User: One tyrosine catches the eye on ZapA, a bacterial cell division protein that interacts with FtsZ: an aromatic ring on a strand, where a binder could use both its flat face and its hydroxyl. Here are the two chains I want to discuss.

Target, ZapA from a Gammaproteobacteria bacterium: MTDDGNTVLLTILNKSYRVNCPPEERSALLESARYLDERMYRIQRRGPSLDREHIAVMVALNIANELLKKPSGDGGESPLDEARLVELENKLDRVLADEAPPQD
Starting binder, a 78-residue minibinder: NYIIDLIIAIIAAALKSKSPSPFLVKPAIILAKALKEFIRKEIEKKGSKAARRVYSKLSRAESKLKRKYERVKKKAHS

A model of the two together, with the target as the first chain:
């Protein structure tokens, strides 16, 4: 049995992206792409002439607002204990370790 | 927390994509900045060393994304 699924294909607003991704993180990445796609389609339906970069920026700002909407640490939405911070740090280490090289 | 994991996934997609576009990289920059601000507030409240390390690594990711965005934007049209 071969285990060579270190790449995942994401489709967001009719554009495809091939992304290096360990097999154990594939489903989370696909779920995230579906979330973005759904949010982008909602905006596109309200303004079909908006370009994709503009739509992506609007969705990113909506997500940022959800994160920062409530004060953190005072019974807010996401208390971050030490274990979760270490887990987040480990995820960032993987993100930073193996980015695609620049073409130039 | 799903929102934080979502943000990390978007940053990862932008950094690890084989043919990224401004459409993918620019949202990742915005979200990296937002997550940095969220973690900065946690540092101020708790002073956690792990939070400081996360903030530092998010700063590195943001810098890489900004450089990638400028390259991709210039190559795409101008």
């Amino acid at each position: 049995m071969t285990d060579d699924g270190n790449t995942v294909l994401l489709t967001i607003l009719n554009k495809s992206y091939r992304v290096n991704c360990p097999p154990e993180e594939r489903s989370a990445l696909l779920e995230s792409a579906r979330y973005l796609d759904e949010r982008m389609y909602r905006i596109q339906r309200r303004g079909p002439s908006l370009d994709r970069e503009h739509i992506a920026v609007m969705v990113a700002l909506n997500i940022a607002n959800e994160l920062l909407k409530k004060p953190s640490g005072d019974g807010g939405e996401s208390p971050l204990d030490e274990a979760r911070l270490v887990e987040l740090e480990n995820k960032l280490d993987r993100v930073l370790a193996d980015e695609a090289p620049p073409q130039d | 927390n799903y929102i934080i994991d979502l943000i990390i996934a978007i940053i990862a997609a932008a950094l690890k994509s084989k043919s990224p576009s401004p459409f993918l990289v620019k949202p990742a920059i915005i979200l990296a900045k937002a997550l940095k601000e969220f973690i900065r507030k946690e540092i101020e409240k708790k002073g956690s060393k792990a939070a400081r390390r996360v903030y530092s690594k998010l700063s590195r990711a943001e810098s890489k994304l900004k450089r990638k965005y400028e390259r991709v934007k210039k190559k795409a049209h101008s």

How does the binder meet that tyrosine and the surface around it?

Expert: The tyrosine is the target's Tyr17. The binder's Phe23 and Leu24 lie against it, and Ser21 hydrogen-bonds to it. Elsewhere, the binder's three helices cover a largely greasy surface with charged residues along its edge. Helix 1 holds the target's Lys91 through Asp5, helix 2 runs along Val57, Ala60, Ala64 and Leu67, and helix 3 reaches Glu89, Leu92 and Asp93. Every structure and binding effect described here is the output of a prediction model, not a laboratory measurement.

User: Start with a variant pairing I30Q in helix 2 with R60Y in helix 3. What happens?

Expert: In the baseline, Ile30 sits against the target's Val57 and Ala60, and Arg60 lies along Leu96. With both mutations, computed binding goes down, so the baseline stays. Gln30 keeps no steady contact, while Tyr60 still reaches Leu96. A likely reason is that a polar amide suits the greasy Val57 and Ala60 patch poorly, though the pair was not separated.

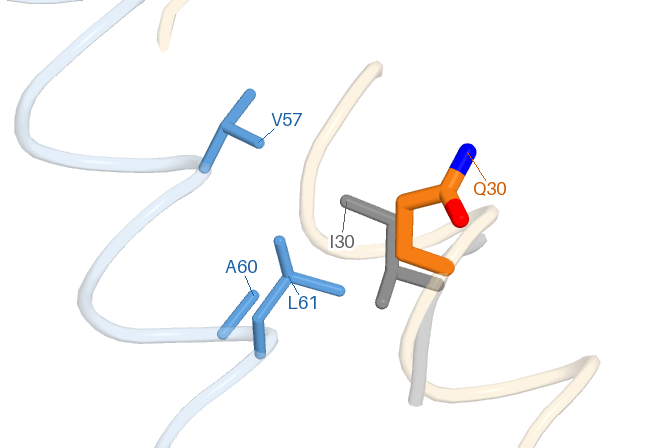
Close-up of I30Q, with the old side chain gray, the new one orange and target residues Val57, Ala60 and Leu61 blue. In every panel, a dashed line is a polar contact in that particular model; some don't hold up in repeat predictions, and the text doesn't count them.

User: Next, three mutations in helix 2: L24A, K26R and L31M. How do they fare?

Expert: Leu24 covers the target's Tyr17, Lys26 lies on Val57, and Leu31 fills a space lined by Ala60, Ile63 and Ala64. The variant is inferior by the score, and the baseline is unchanged. Ala24 loses Tyr17, Met31 keeps only Ala60, and Arg26 still touches Val57. Lost nonpolar contact probably contributes, but the three effects can't be told apart.

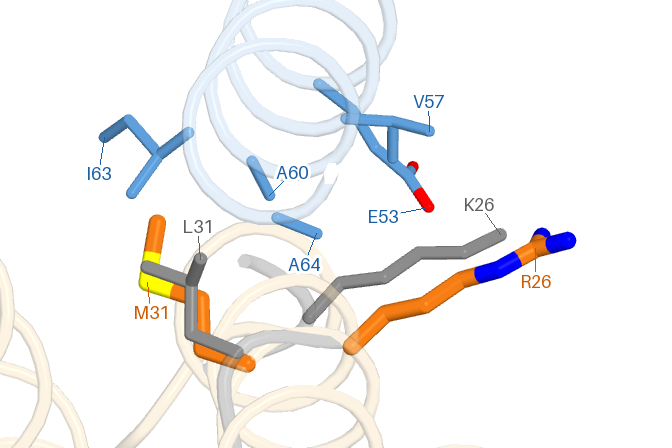
Close-up of L31M and K26R beside target residues Glu53, Val57, Ala60, Ile63 and Ala64.

User: What if helix 2 takes K26M, A34M and K41L instead?

Expert: Lys26 rests on the target's Val57, the small Ala34 sits against Ala64, and Lys41 has no steady partner. Predicted affinity decreases, and the baseline holds. That isn't for want of contact: Met26 touches Glu53 and Val57, and Met34 reaches both Ala64 and Leu68. Perhaps the larger side chain at 34 crowds a tight spot, but the contacts don't settle it.

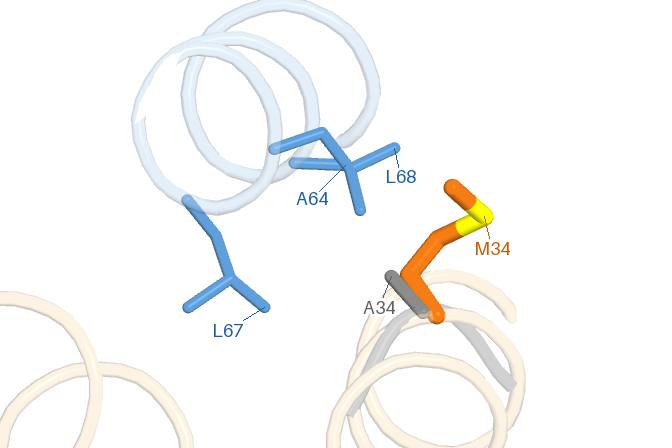
Close-up of A34M near target residues Ala64, Leu67 and Leu68.

User: Now a conservative set: K26R and I39L in helix 2, with V54I in helix 3.

Expert: Lys26 lies against the target's Val57. Ile39 only grazes Leu80, Leu85 and Leu88, whereas Val54 sits firmly on Leu85, Leu88 and Glu89. The modelled interaction gets weaker, leaving the baseline in place. Yet Arg26 gains a salt bridge with Glu53, Ile54 keeps all of its predecessor's contacts, and Leu39 still grazes Leu80 and Leu85. Nothing at the mutated positions accounts for the loss.

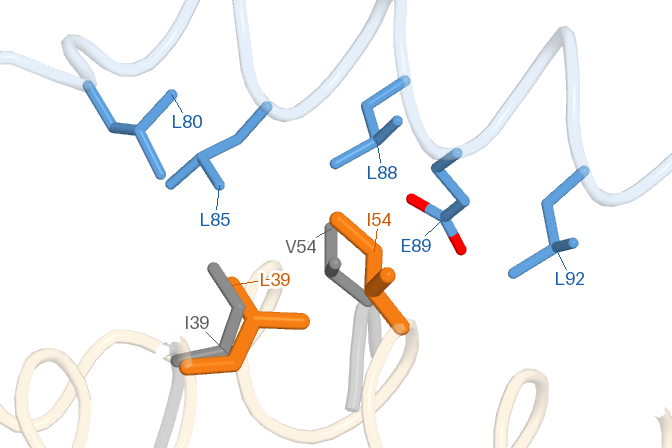
Close-up of V54I and I39L with target residues Leu80, Leu85, Leu88, Glu89 and Leu92.

User: Consider a variant that changes charge in three places: F38E and K45R in helix 2, R53F in helix 3.

Expert: Phe38 covers the target's Leu67 and Leu80, Lys45 brushes Ser72 and Asp74, and Arg53 forms a salt bridge with Glu89. Computed binding is essentially level, so the baseline carries on. Glu38 touches Leu67 and Leu68, Arg45 has no steady contact, and Phe53 still lies on Glu89 without the salt bridge. Position 38 may be open enough to accept a charged residue, though its neighbors changed too.

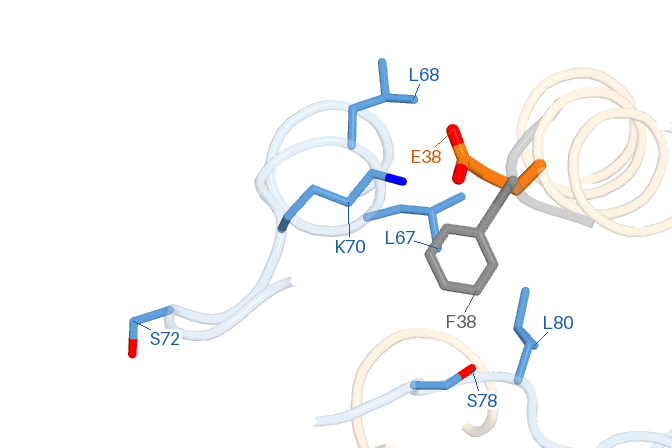
Close-up of F38E among target residues Leu67, Leu68, Lys70, Ser72, Ser78 and Leu80.

User: And S19P in the first loop, A34V in helix 2 and A61D in helix 3?

Expert: Ser19 skims the target's Tyr17, Ala34 sits on Ala64, and Ala61 just reaches Leu96. Predicted affinity barely moves, and the baseline remains. Pro19 and Val34 keep the old contacts, while Asp61 settles against Leu96. Ser21 swaps its hydrogen bond with Tyr17 for simple packing. Valine adds less bulk than methionine at 34, which may be why it is easier to accommodate.

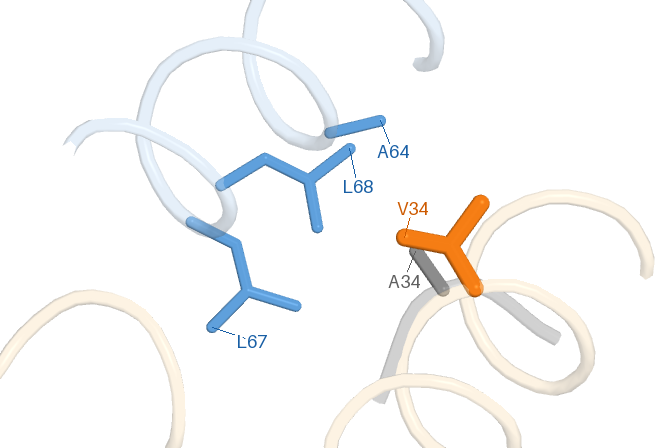
Close-up of A34V beside target residues Ala64, Leu67 and Leu68.

User: What about I3P and A13I in helix 1, with K26M in helix 2?

Expert: Ile3 lies against the target's Leu67, Ala13 only brushes Leu10, Val19 and Leu29, and Lys26 sits on Val57. Together the mutations are predicted to boost binding, so this variant becomes the new baseline. Pro3 gives up Leu67 and grazes Lys70, Met26 keeps Val57, and Ile13 now presses on Leu10 and Leu29. The larger nonpolar side chain at 13 is a plausible contributor, but no variant isolates it.

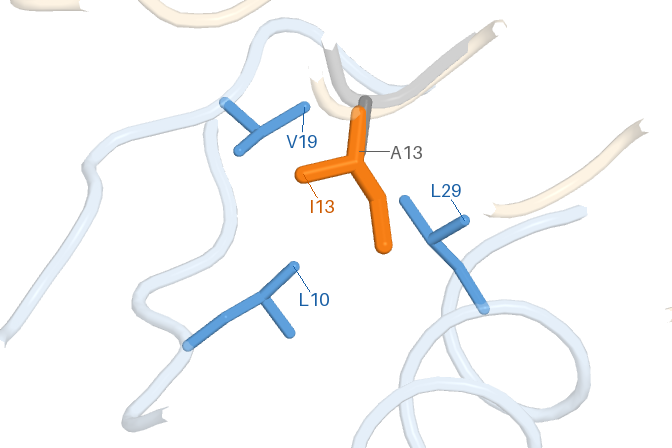
Close-up of A13I facing target residues Leu10, Val19 and Leu29.

User: From that baseline, try E42D in helix 2 and K57Y in helix 3.

Expert: Glu42 rests on the target's Leu80. Lys57 touches Glu89, Leu92, Asp93 and Leu96, with salt bridges to both acids. The score hardly changes, so the baseline is kept. Asp42 stays on Leu80, and Tyr57 touches the same four residues, trading the salt bridges for a hydrogen bond to Asp93. Tyrosine's ring and hydroxyl may make up for the missing charge.

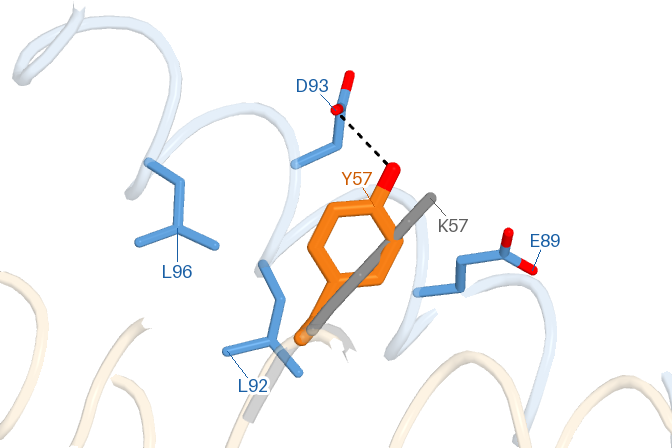
Close-up of K57Y with target residues Glu89, Leu92, Asp93 and Leu96.

User: Suppose helix 2 gets more aromatic surface, with F38Y and E42F.

Expert: Phe38 contacts the target's Leu67, Ser72 and Leu80, and Glu42 contacts Leu80. Computed binding stays about where it was, and so does the baseline. Tyr38 covers Leu67, Leu68 and Leu80, while Phe42 spans Leu80 and Leu85. Extra contact here brings no clear predicted gain, perhaps because this edge is already adequately covered.

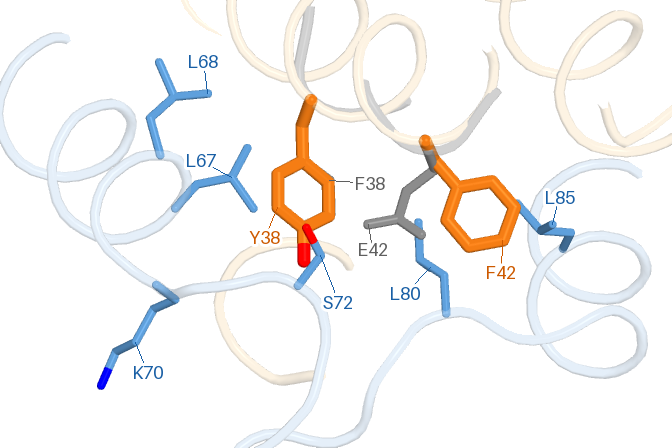
Close-up of F38Y and E42F near target residues Leu67, Leu68, Lys70, Ser72, Leu80 and Leu85.

User: Back to the target's tyrosine: what do S21W in the loop and K41D in helix 2 do?

Expert: Ser21 hydrogen-bonds to the target's Tyr17, and Lys41 touches nothing steadily. This variant is predicted to diminish binding, and the baseline stands. Trp21 lies over Lys15 and Tyr17 but loses the hydrogen bond, and nearby Lys16 loses its backbone pairing with the target's Asn20. The bulky indole may disturb a loop that a small serine fits, although K41D could also matter.

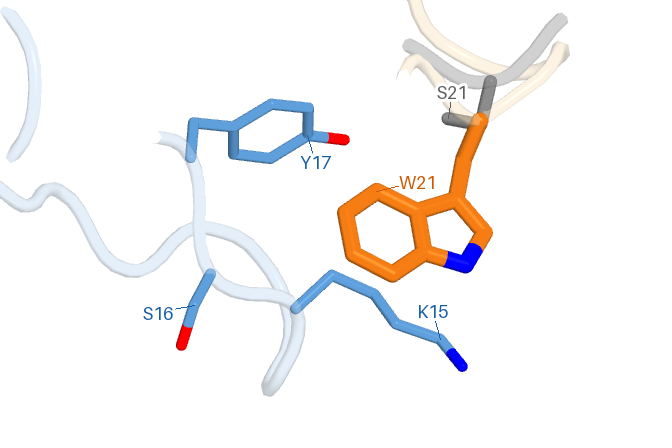
Close-up of S21W beside target residues Lys15, Ser16 and Tyr17.

User: How about A9S in helix 1 with L58K in helix 3?

Expert: Ala9 grazes the target's Leu29 and Ser32, and Leu58 sits on Leu92. Predicted affinity decreases sharply, so the baseline doesn't change. Neither Ser9 nor Lys58 holds a steady contact, and Lys16 loses its hydrogen bond to the backbone of the target's Arg94. Putting a charge where leucine met leucine is the likelier problem, though the two mutations came together.

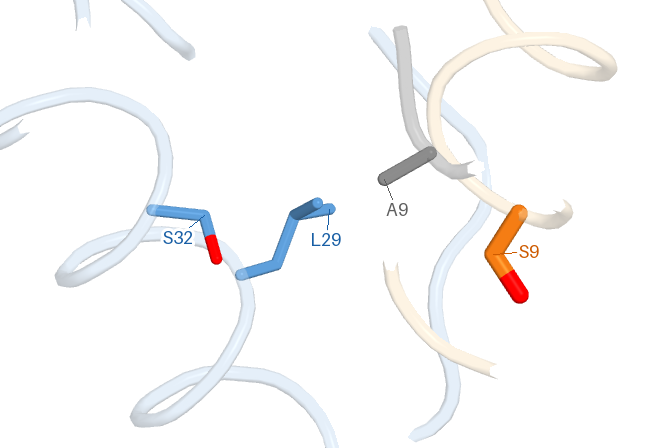
Close-up of A9S with target residues Leu29 and Ser32.

User: Take L6S in helix 1, K18Q in the loop and K57Y in helix 3.

Expert: Leu6 touches the target's Ser32, Tyr35 and Ile63. Lys18 pairs with Arg18 through the backbone, and Lys57 bridges to Glu89 and Asp93. The variant scores on a par with the baseline, which is retained. Ser6 keeps only Tyr35, Gln18 adds a hydrogen bond to Asn20, and Tyr57 again bonds to Asp93. The new polar contacts may offset the nonpolar loss at 6.

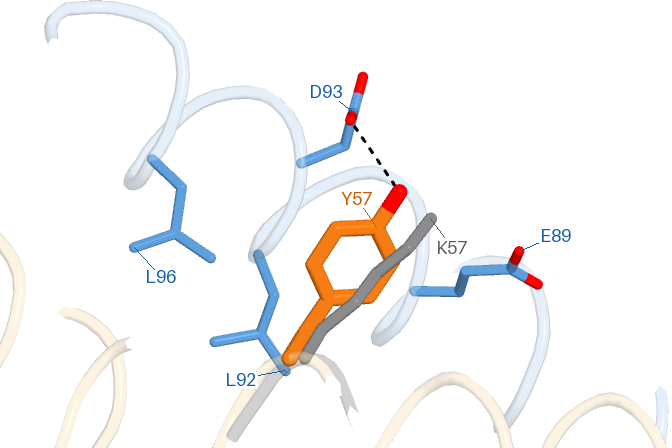
Close-up of K57Y among target residues Glu89, Leu92, Asp93 and Leu96.

User: What does A9G in helix 1 do alongside I39M in helix 2?

Expert: Both old residues make only light contact: Ala9 with the target's Leu29 and Ser32, Ile39 with Leu80 and Leu85. Even so, the modelled interaction gets stronger, and this variant becomes the baseline. Gly9 and Met39 touch the same residues just as lightly. Nearby, Leu6 gains Glu31 and a hydrogen bond from its backbone to Ser32, but loses Ile63. The direct contacts don't explain the gain.

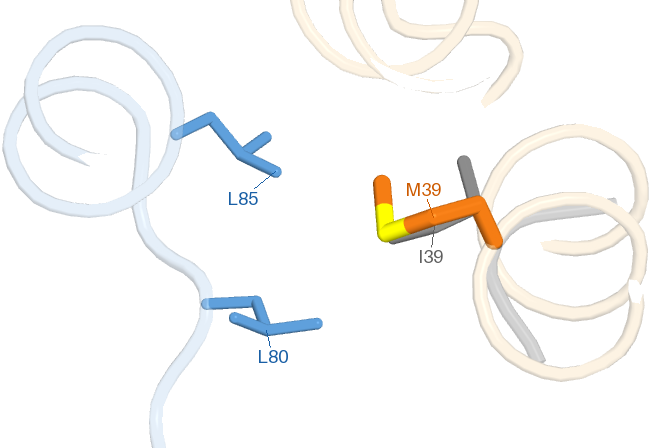
Close-up of I39M near target residues Leu80 and Leu85.

User: With those two carried forward, consider P27A and F38Y in helix 2 and A76L near the end of helix 3.

Expert: Pro27 sits on the target's Ala56, Phe38 covers Leu67 and Leu80, and Ala76 touches nothing steadily. There is no real shift in computed binding, and the baseline stays put. Ala27 only skims Met40, Ala56 and Ala60, Tyr38 adds Leu68, and Leu76 still finds no partner. Tyrosine retains an aromatic ring, which may be why position 38 accepts it.

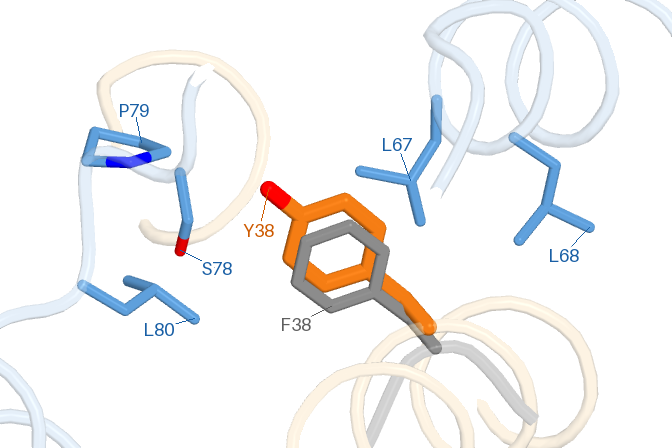
Close-up of F38Y with target residues Leu67, Leu68, Ser78, Pro79 and Leu80.

User: And K45Q in helix 2 with L58Y in helix 3?

Expert: Lys45 has no steady contact, while Leu58 rests on the target's Leu92. Predicted affinity is roughly unchanged, so the baseline persists. Gln45 remains unengaged, and Tyr58 still covers Leu92. An uncharged aromatic ring can plausibly stand in for leucine against this greasy partner.

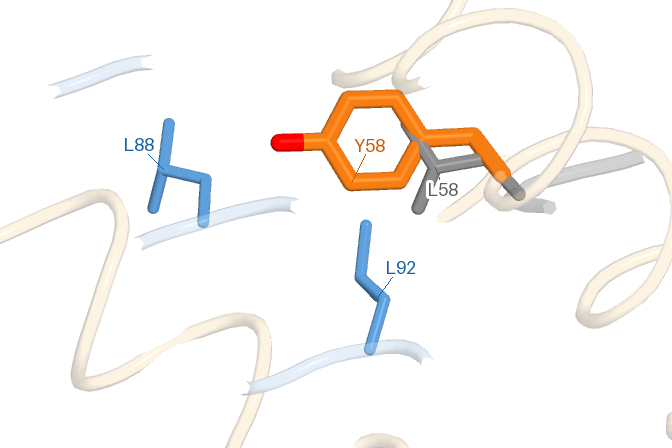
Close-up of L58Y beside target residues Leu88 and Leu92.

User: Try one mutation per helix: D5E, L24F and A51R.

Expert: Asp5 forms salt bridges with the target's Arg84 and Lys91, Leu24 covers Tyr17, and Ala51 lies on Leu85. The result is inferior by the score, and the baseline survives. Glu5 keeps Lys91 but loses Arg84. Phe24 reaches Ile12, Tyr17 and Leu36, and Arg51 hydrogen-bonds to the backbone of Leu80. The lost salt bridge may outweigh the added contacts, but the cause isn't isolated.

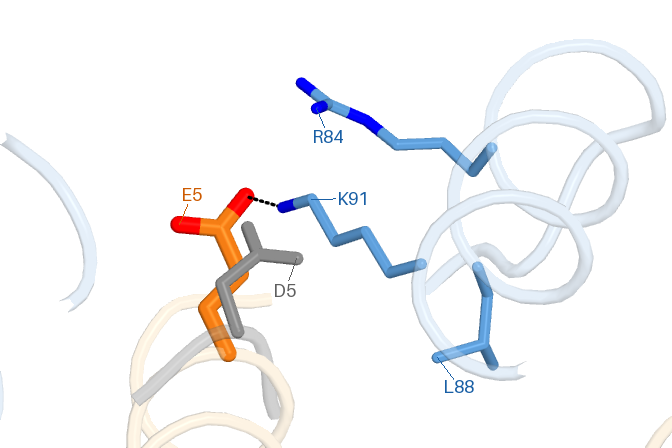
Close-up of D5E with target residues Arg84, Leu88 and Lys91.

User: Now Y2S at the start of the chain, F23A in helix 2 and V54I in helix 3.

Expert: Tyr2 barely meets the target's Glu31. Phe23 spreads over Leu13, Lys15, Tyr17, Met40, Arg52, Glu53 and Ala56, and Val54 sits on Leu88 and Glu89. Computed binding goes up, making this the new baseline. Ser2 hydrogen-bonds to Arg84, Ala23 keeps just Arg52 and Glu53, and Ile54 touches Leu85, Glu89 and Leu92. The new contacts at 2 and 54 may compensate for the lost ring, but their shares are unknown.

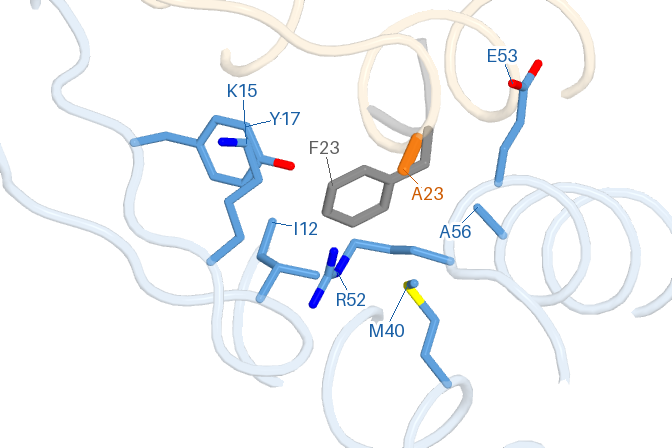
Close-up of F23A among target residues Ile12, Lys15, Tyr17, Met40, Arg52, Glu53 and Ala56.

User: Against that baseline, what do A12I in helix 1, A23R in helix 2 and R60M in helix 3 do?

Expert: Ala12 sits on the target's Val95, Ala23 on Arg52 and Glu53, and Arg60 lightly brushes Leu96. Together the mutations are predicted to diminish binding, so the baseline is not replaced. Ile12 adds Leu29 and Met60 lies more firmly on Leu96, but Arg23 ends up close to the target's Arg52. That like-charge pairing is a plausible cost, as is Asp5's lost salt bridge with Lys91.

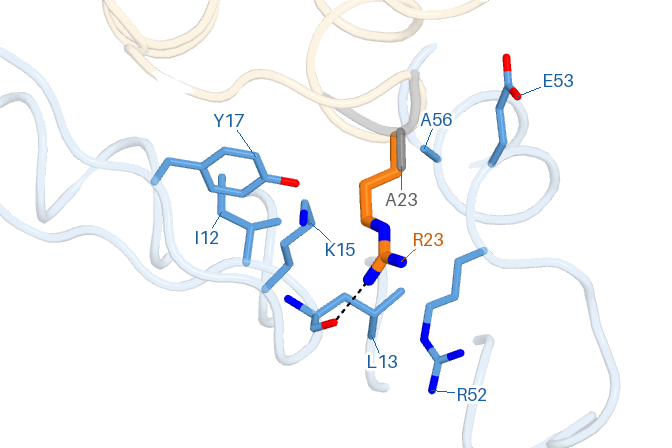
Close-up of A23R with target residues Ile12, Leu13, Lys15, Tyr17, Arg52, Glu53 and Ala56.

User: Which design comes out on top, and how does it compare with the start?

Expert: The best is the baseline carrying Y2S, I3P, A9G, A13I, F23A, K26M, I39M and V54I. Its predicted affinity is far higher than the starting design's, and the model places it on ZapA with confidence. Whether it truly binds is unknown.

Overall best design: NSPIDLIIGIIAIALKSKSPSPALVMPAIILAKALKEFMRKEIEKKGSKAARRIYSKLSRAESKLKRKYERVKKKAHS

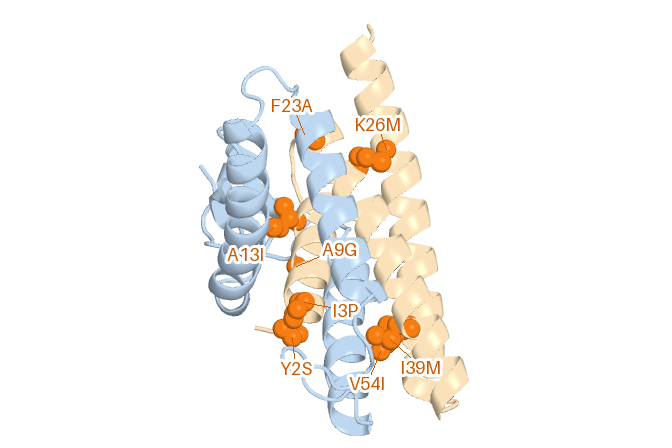
The whole final complex, with the target pale blue, the binder pale orange and side chains that differ from the start shown as orange spheres.

User: So what does this target want from a binder?

Expert: The predictions favor a greasy core with charges matched at its edge. In helix 2, nonpolar side chains at 24, 30 and 31 suit the target's Tyr17, Val57, Ala60 and Ile63; variants that shortened 24 or put a polar residue at 30 scored worse, though always with other mutations. In helix 1, isoleucine at 13 fills space by Leu10 and Leu29. In helix 3, position 58 needs an uncharged side chain against Leu92: tyrosine held level, while the variant with lysine fell sharply.

For charge, aspartate at 5 answers Arg84 and Lys91, and lysine at 57 answers Glu89 and Asp93, with tyrosine a workable substitute. Small residues look safest at 21 and 34, by Tyr17 and Ala64. Position 38 is forgiving: phenylalanine, tyrosine and even glutamate scored alike.

What to avoid is a positive charge at 23, near the target's Arg52, or at 58, and bulk in the loop at 21. Contact count alone is a poor guide, since several variants gained contacts and still scored worse. Context matters too: K26M and V54I each appear in both a weaker and a stronger variant. Because mutations were always tested in groups, these are leads to test one at a time, not settled rules.